Q: The target is ribosomal protein L7Ae/L30e/S12e/Gadd45 from Clostridia.

Target sequence: MKSDEVFSILGITQKAGKLISGLDCVERSVNANKVFLIIISKDISENTQKKIKELSTRKNIAMISWGISDELGRAIGKKKRKVIGITDKGIAKEISRRINLLTGVGDID

Starting nanobody sequence, numbered sequentially along the chain: EVQLVESGGGVVQPGGSLRLSCAASGFTINNSYMAWYRQAAGIERELIASIFLFGLTRYVDSVKGRFTISRDNSENTMYLQMNSLRAEDTGLYYCARKELNVLGTLYWGQGTLVTVSS

This is the structural model for those sequences.
């Protein structure tokens, strides 16, 4: 399974209206209990990562780091995006499954 | 402070079973990547099983069908059920947690020893 399949799912999810992007929009939707998965880019700033991680912990929302902001933006037909929220549980699980397969358990630092 | 405490190791005969526990504190295991590694003498730690977001599991081929990883969110504890144990399963078993689930710091427990001998 290749990494471009994850980006393709993100594009489909955006077109289906089940994806939100941008720090402010994601924060509002998390606080409204609409988000099942937060995706952050690898090139997100340390300050923004800390803010999102704190929100993820407080609201008990799954969070993963995937892709760089340019890749995420292109996948959903937008400019660079560092924070994405998935608002459909089934899609969130499928994205997580594909990322899990691609990264493998043994590739951790 | 993140802490992982393994328990349940011991001596067992080939074909026997053991259940290992990993009690977690300082984070909620439900939305965290967690894994079991084992280390035989003179060998690098090897990943044997993991549990990811949404309960997704993975196993290496050598343990697939014999070991089952699970977690109990109410006890904040991960388990490894080991059945049909073999001599090559002998080793020190560690639980591990990855902070950002894909990237970030890996946290380790102290390990629990499993010895499979007749």

A: All structures and binding outcomes discussed here are computed predictions, not measurements.

Q: How would the replacement V102P, in the binder's CDR3 loop, change the interaction with the target?

A: It is predicted to strengthen it greatly, and this variant becomes the current lead. Valine rests against target I64 and T103, whereas proline meets target W66 and I99 as the binder shifts. Binder Y33 now reaches target T103, binder F52 reaches target I99, and binder Y37 hydrogen-bonds to target D107, although binder N31 loses its hydrogen bonds to target N60. Proline's ring plausibly suits the tryptophan surface while also restricting the loop's shape.

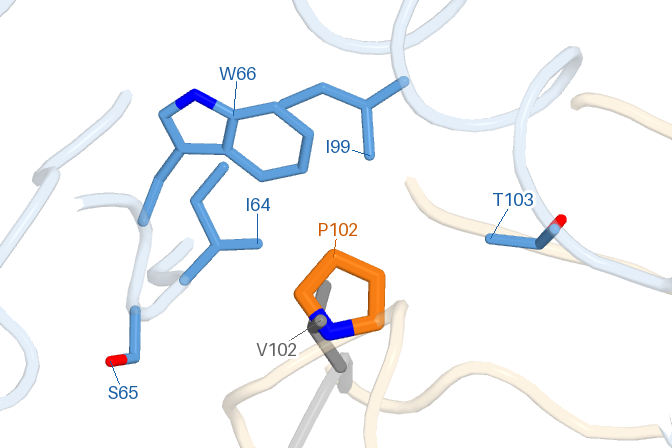
V102P beside target I64, W66, I99 and T103, with the old side chain gray, the new one orange and target residues blue. Dashes in these pictures mark polar contacts in a single prediction; some don't hold up in repeat predictions, and the text doesn't count them.

Q: Does the Y33L variant, in CDR1, enhance binding to the target?

A: No, it sharply reduces predicted binding. Tyrosine lies against target T103, while leucine meets target V105 in an altered pose. Binder K98 picks up a hydrogen bond to the target backbone, but binder R58 and Y37 lose their hydrogen bonds. A smaller, branched side chain seems a poor substitute for the long aromatic one.

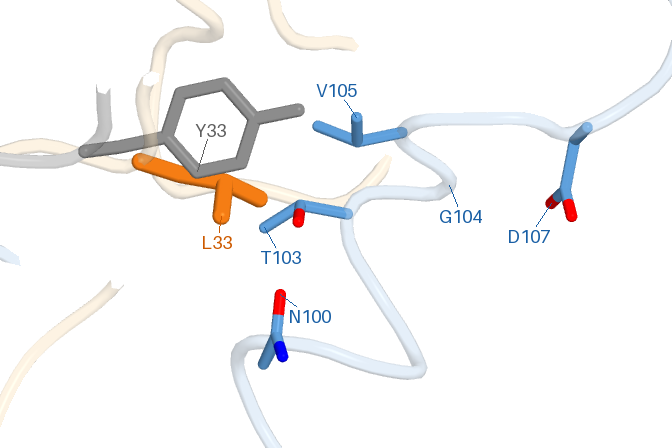
Y33L with target T103, V105 and D107.

Q: Which direction does binding move with N31D, also in CDR1?

A: Steeply downward in the prediction. Asparagine only grazes target S56, I61, A62 and M63, yet with aspartate the binder cannot be placed reliably. A negative charge may be unwelcome beside this mostly nonpolar patch, though such light contacts do not establish the cause.

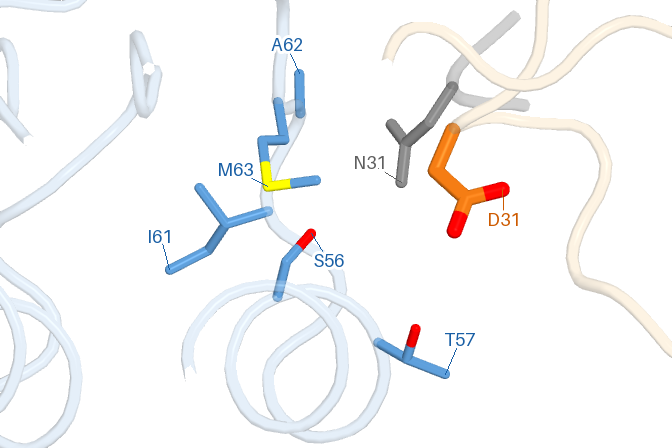
N31D with target S56, I61, A62 and M63.

Q: How would you characterise the impact of R58T, in CDR2, on the bound state?

A: The modelled bound state is strongly destabilised. Arginine lies along target N100 and hydrogen-bonds to the backbone of target N100 and T103, at the end of a helix. Threonine merely brushes target N100 and V105, probably because it is too short to bridge the gap. Binder Y37, K98 and L106 also lose their contacts with target D107.

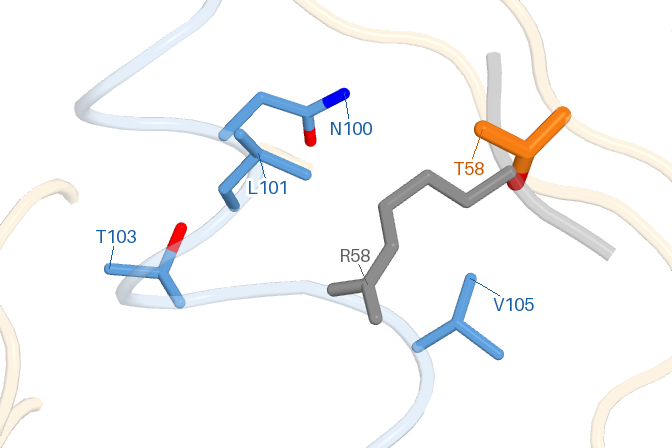
R58T with target N100, T103 and V105.

Q: How would N101S, in CDR3, change the interaction?

A: It is expected to weaken it considerably. Asparagine sits lightly against target K42 and S65, and serine just as lightly against target Q49 and S65. The binder moves, however: its P102 now meets target I40 and K42, while its Y33, Y37 and F52 lose the contacts gained with V102P. Asparagine may help hold the loop's shape, since its direct contacts explain little.

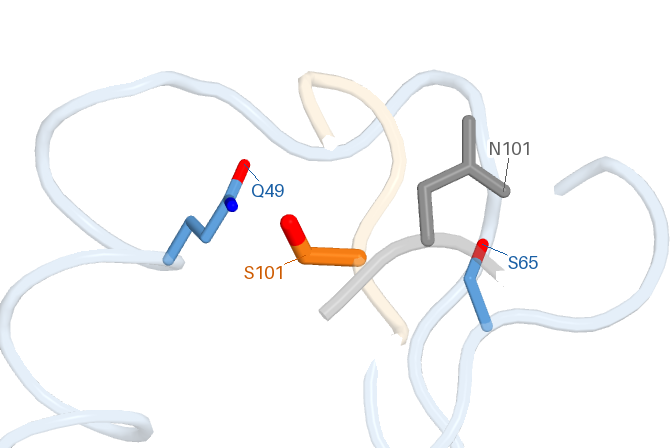
N101S with target Q49 and S65, the old binder laid onto the new pose.

Q: Does F52L, in CDR2, enhance binding?

A: No, computed binding falls a long way. The phenylalanine ring sits among target I64, on a strand, and S96, I99 and N100, on a helix. With leucine, no dependable bound arrangement emerges. Filling the space between strand and helix probably takes a broad, flat ring, and hydrophobicity alone appears insufficient.

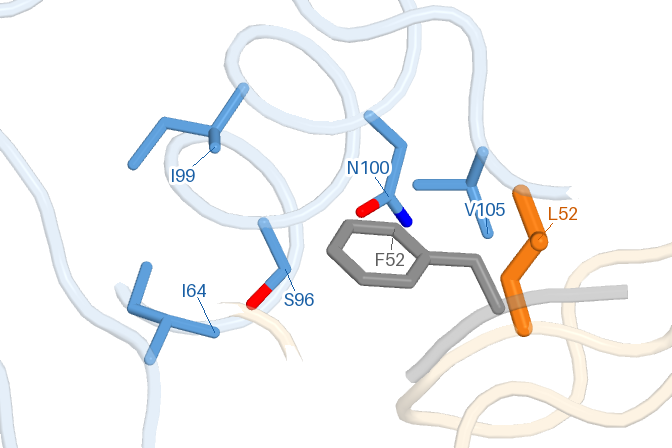
F52L with target I64, S96, I99 and N100.

Q: Which direction does binding move with P102S?

A: Far downward, according to the prediction. Proline nestles against target W66 and I99, but serine finds no lasting partner. The pose changes, and binder Y33, Y37 and F52 let go of target T103, D107 and I99, respectively. Small, polar serine offers neither proline's nonpolar surface nor its backbone constraint, and either loss could matter.

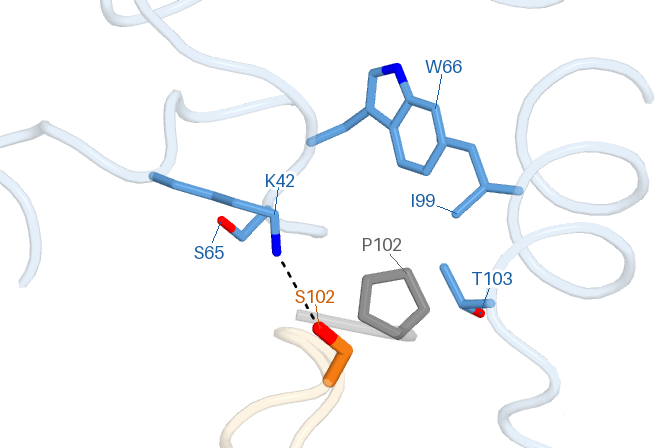
P102S with target W66, I99 and T103.

Q: What is the impact of R58K on the bound state?

A: It is predicted to be greatly destabilised. Lysine keeps the charge and the hydrogen bond to the backbone of target N100, and it touches target D107, but the bond to the backbone of target T103 disappears. As the binder shifts, its Y37 and K98 lose their polar links to target D107. Arginine's forked tip can span neighbouring backbone oxygens, so its geometry seems to matter beyond its charge.

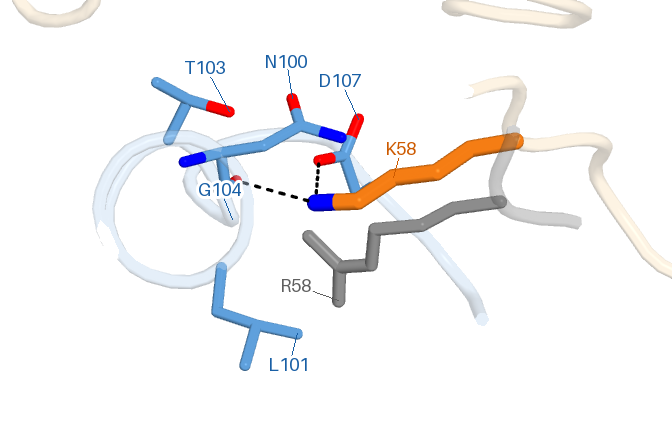
R58K with target N100, T103 and D107.

Q: How would S50I, in CDR2, change the interaction?

A: It would weaken it severely, by the prediction. Serine only skims target N100, and with isoleucine the complex has no trustworthy pose. A bulky, branched side chain may crowd the target or nearby binder residues. A position with little target contact does not necessarily have room to spare.

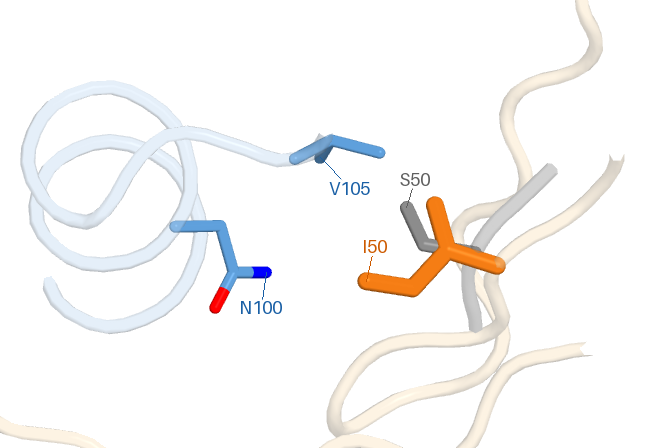
S50I with target N100 and V105.

Q: Does the R58N variant enhance binding?

A: No, predicted binding is much reduced. Asparagine can donate hydrogen bonds, but here it makes only glancing contact with target N100 and V105, leaving arginine's bonds to the target backbone unreplaced. Binder Y37 and K98 again lose their links to target D107. Taken with threonine and lysine, this suggests that the position needs both arginine's reach and its branched tip.

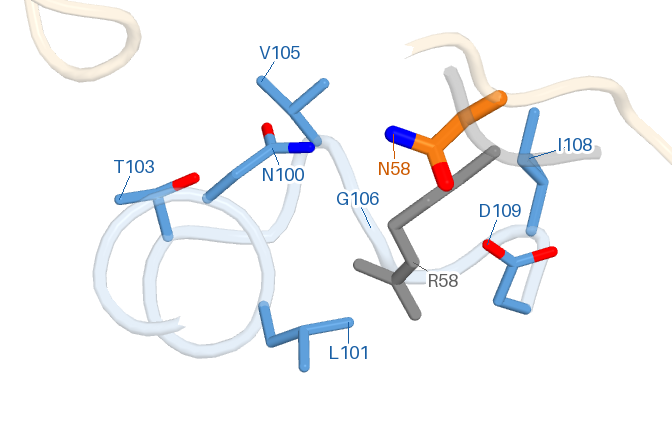
R58N with target N100, T103 and V105.

Q: Which direction does binding move with K98R, in CDR3?

A: Upward in the prediction, so K98R joins V102P in the current lead. Both lysine and arginine form a salt bridge with target D107, and the new contact appears elsewhere, between binder L103 and target T103. The longer arginine may preserve the charge pairing while letting CDR3 settle closer to the target's helix end.

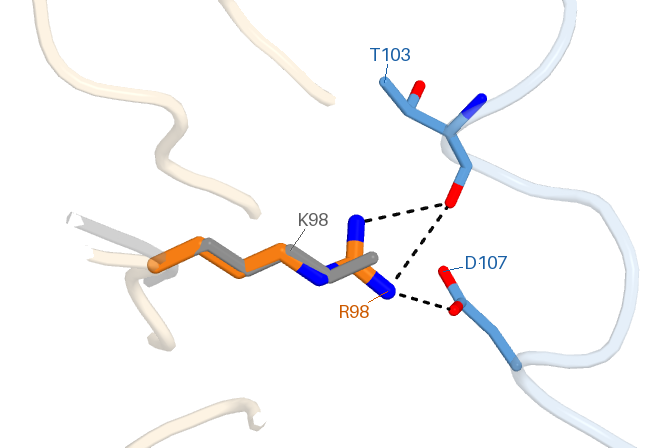
K98R with target T103 and D107.

Q: How would you characterise the impact of P102V on this lead's bound state?

A: The modelled bound state is destabilised, so proline stays. Proline here touches target I64, W66 and I99, whereas valine touches target I64, S65 and T103. Binder N101 gains a hydrogen bond to the backbone of target M63, but binder Y33, Y37 and F52 lose the contacts that came with proline. This supports the idea that proline helps seat the wider interface, with either lysine or arginine at binder position 98.

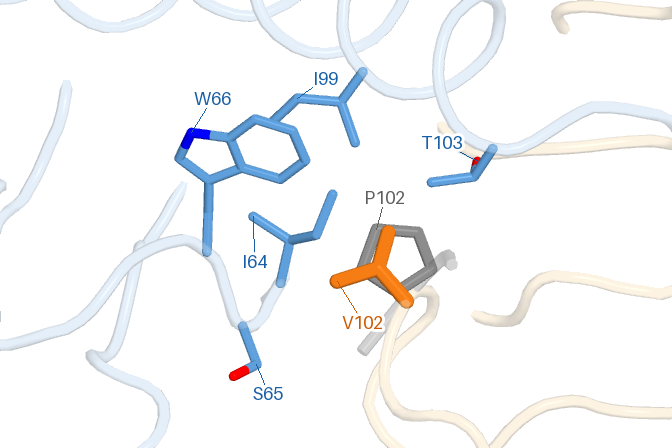
P102V with target I64, S65, W66, I99 and T103.

Q: How would N101D change the interaction with the target?

A: It is predicted to strengthen it, and the current lead now carries K98R/N101D/V102P. Asparagine only brushes target K42 and S65. Aspartate, nearly the same shape, forms a salt bridge with that lysine, and its backbone hydrogen-bonds to that serine. The charge probably helps because it has a positive partner, which the patch beside binder N31 does not offer for the same replacement.

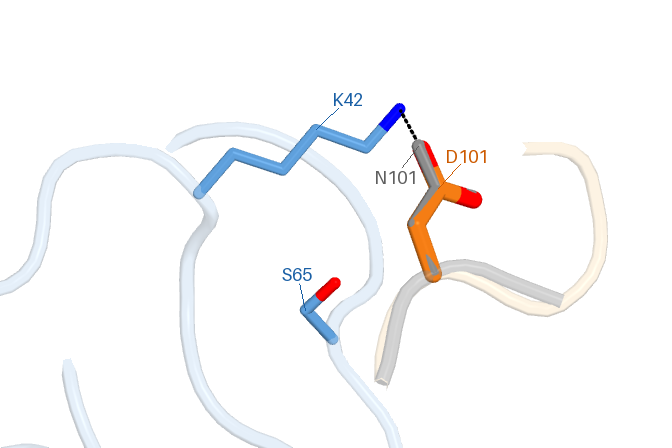
N101D with target K42 and S65.

Q: Does F54E, in CDR2, enhance binding?

A: No, it drastically reduces computed binding. Phenylalanine covers target A62 and the helix face formed by target A92, K93 and S96. With glutamate, the binder finds no convincing placement. Although target K93 offers a positive charge, the likely cost of losing the ring and putting an acid against the alanines seems to outweigh any pairing.

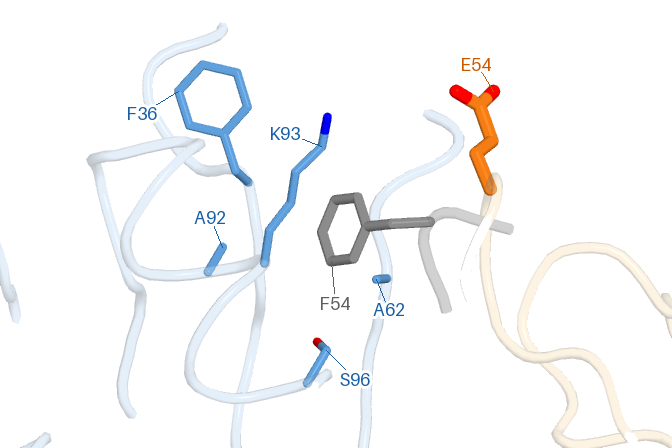
F54E with target A62, A92, K93 and S96, the variant laid onto the earlier design's pose.

Q: Which direction does binding move with Y33L, now that the lead includes R98 and D101?

A: Predicted binding again moves sharply downward. As in the earlier step, tyrosine's contact with target T103 gives way to leucine's with target V105. This time binder N31 and D101 lose their hydrogen bonds to target N60 and S65, respectively, and binder P102 leaves target I64. Losses that widespread suggest that tyrosine helps position the whole binder.

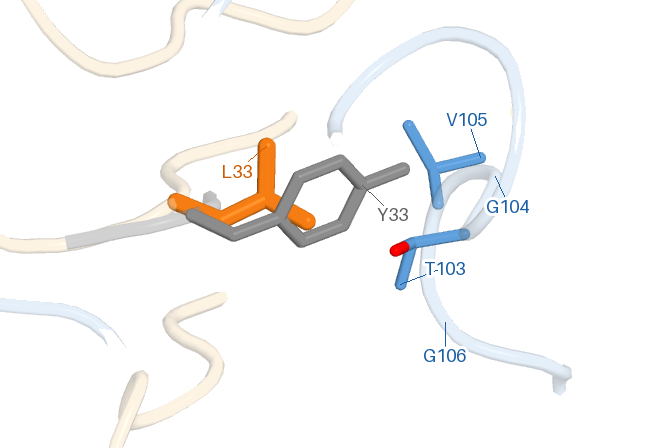
Y33L with target T103, G104, V105 and G106.

Q: How would you characterise the impact of P102R on the bound state?

A: It is destabilised in the prediction. Arginine trades proline's nonpolar partners, target I64, W66 and I99, for target K42, I44 and Q49, with a backbone hydrogen bond to the last. In the shifted pose, binder E99 forms a salt bridge with target K53, but binder Y33 and F52 leave target T103 and I99. The new contacts apparently do not make up for proline's compact fit.

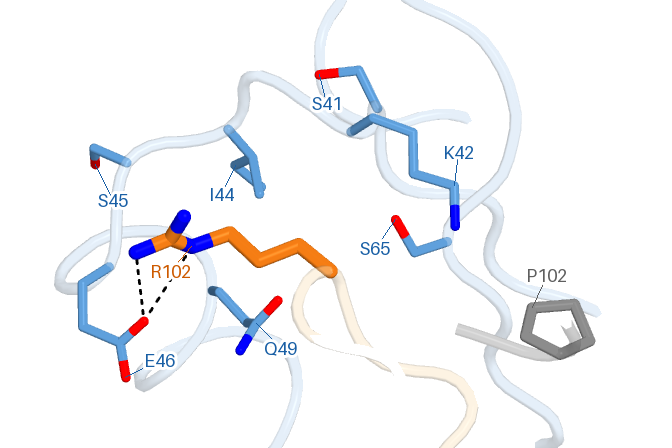
P102R with target K42, I44 and Q49, the old binder laid onto the new pose.

Q: How would R98H change the interaction?

A: It is expected to weaken it greatly. In the current lead, arginine hydrogen-bonds to the backbone of target T103, while histidine holds no persistent contact. Binder D101 also loses its bond to target S65, and binder L103 parts from target L102. Histidine is shorter and mostly uncharged, so it probably cannot engage this region as lysine or arginine does.

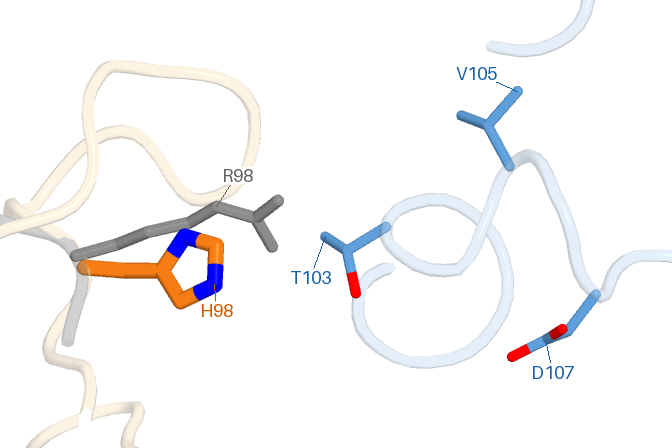
R98H with target T103, V105 and D107.

Q: Does the Y33N variant enhance binding?

A: No, predicted binding drops steeply. Tyrosine leans on target T103, but with asparagine the binder's position becomes uncertain. Since neither nonpolar leucine nor polar asparagine substitutes well, the ring's size and shape probably matter.

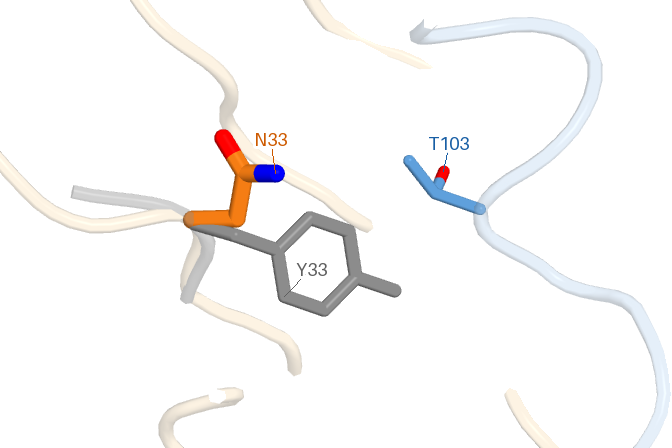
Y33N with target T103, the variant laid onto the earlier design's pose.

Q: Which direction does binding move with L106H, in CDR3?

A: Far downward, as computed. Leucine only grazes target D107, histidine has no consistent partner, and binder D101 loses its backbone hydrogen bond to target S65. These small changes do not explain so large a drop, though leucine may support the loop from within the binder.

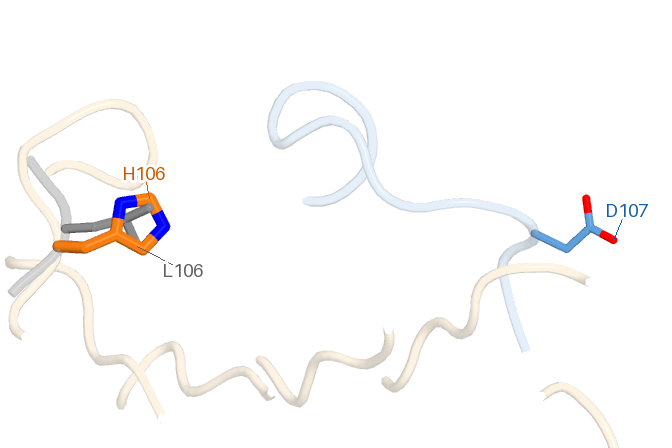
L106H with target D107.

Q: Which design ranks highest overall?

A: The K98R/N101D/V102P variant, which is predicted to bind far better than the start.

Its sequence: EVQLVESGGGVVQPGGSLRLSCAASGFTINNSYMAWYRQAAGIERELIASIFLFGLTRYVDSVKGRFTISRDNSENTMYLQMNSLRAEDTGLYYCARRELDPLGTLYWGQGTLVTVSS

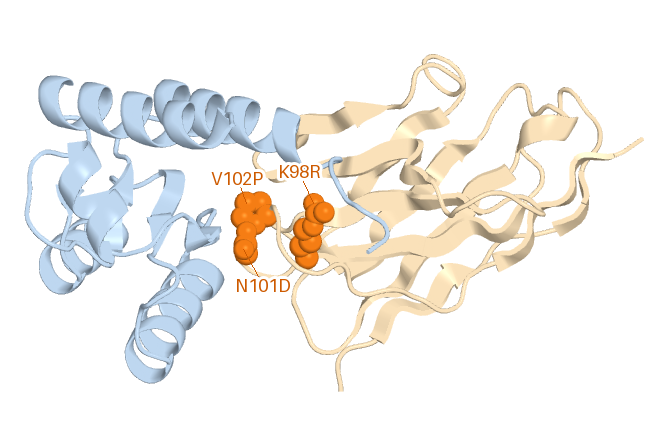
The whole final complex, with the target pale blue, the binder pale orange and the K98R/N101D/V102P side chains as orange spheres.

Q: What does this target want from a binder?

A: The predictions favour aromatic rings along the target's helix: binder F54 over target A92 and K93, binder F52 against target S96, I99 and N100, and binder Y33 at target T103. They favour arginine at binder positions 58 and 98, reaching the backbone where that helix ends. In CDR3, they prefer proline at 102 against target I64, W66 and I99, and aspartate at 101 opposite target K42.

They argue against trading those rings or arginines for smaller side chains, putting acids at binder 31 or 54, or adding bulk at binder 50. Serine at binder 101 and histidine at binder 106 also fare poorly, so even positions with little target contact deserve care.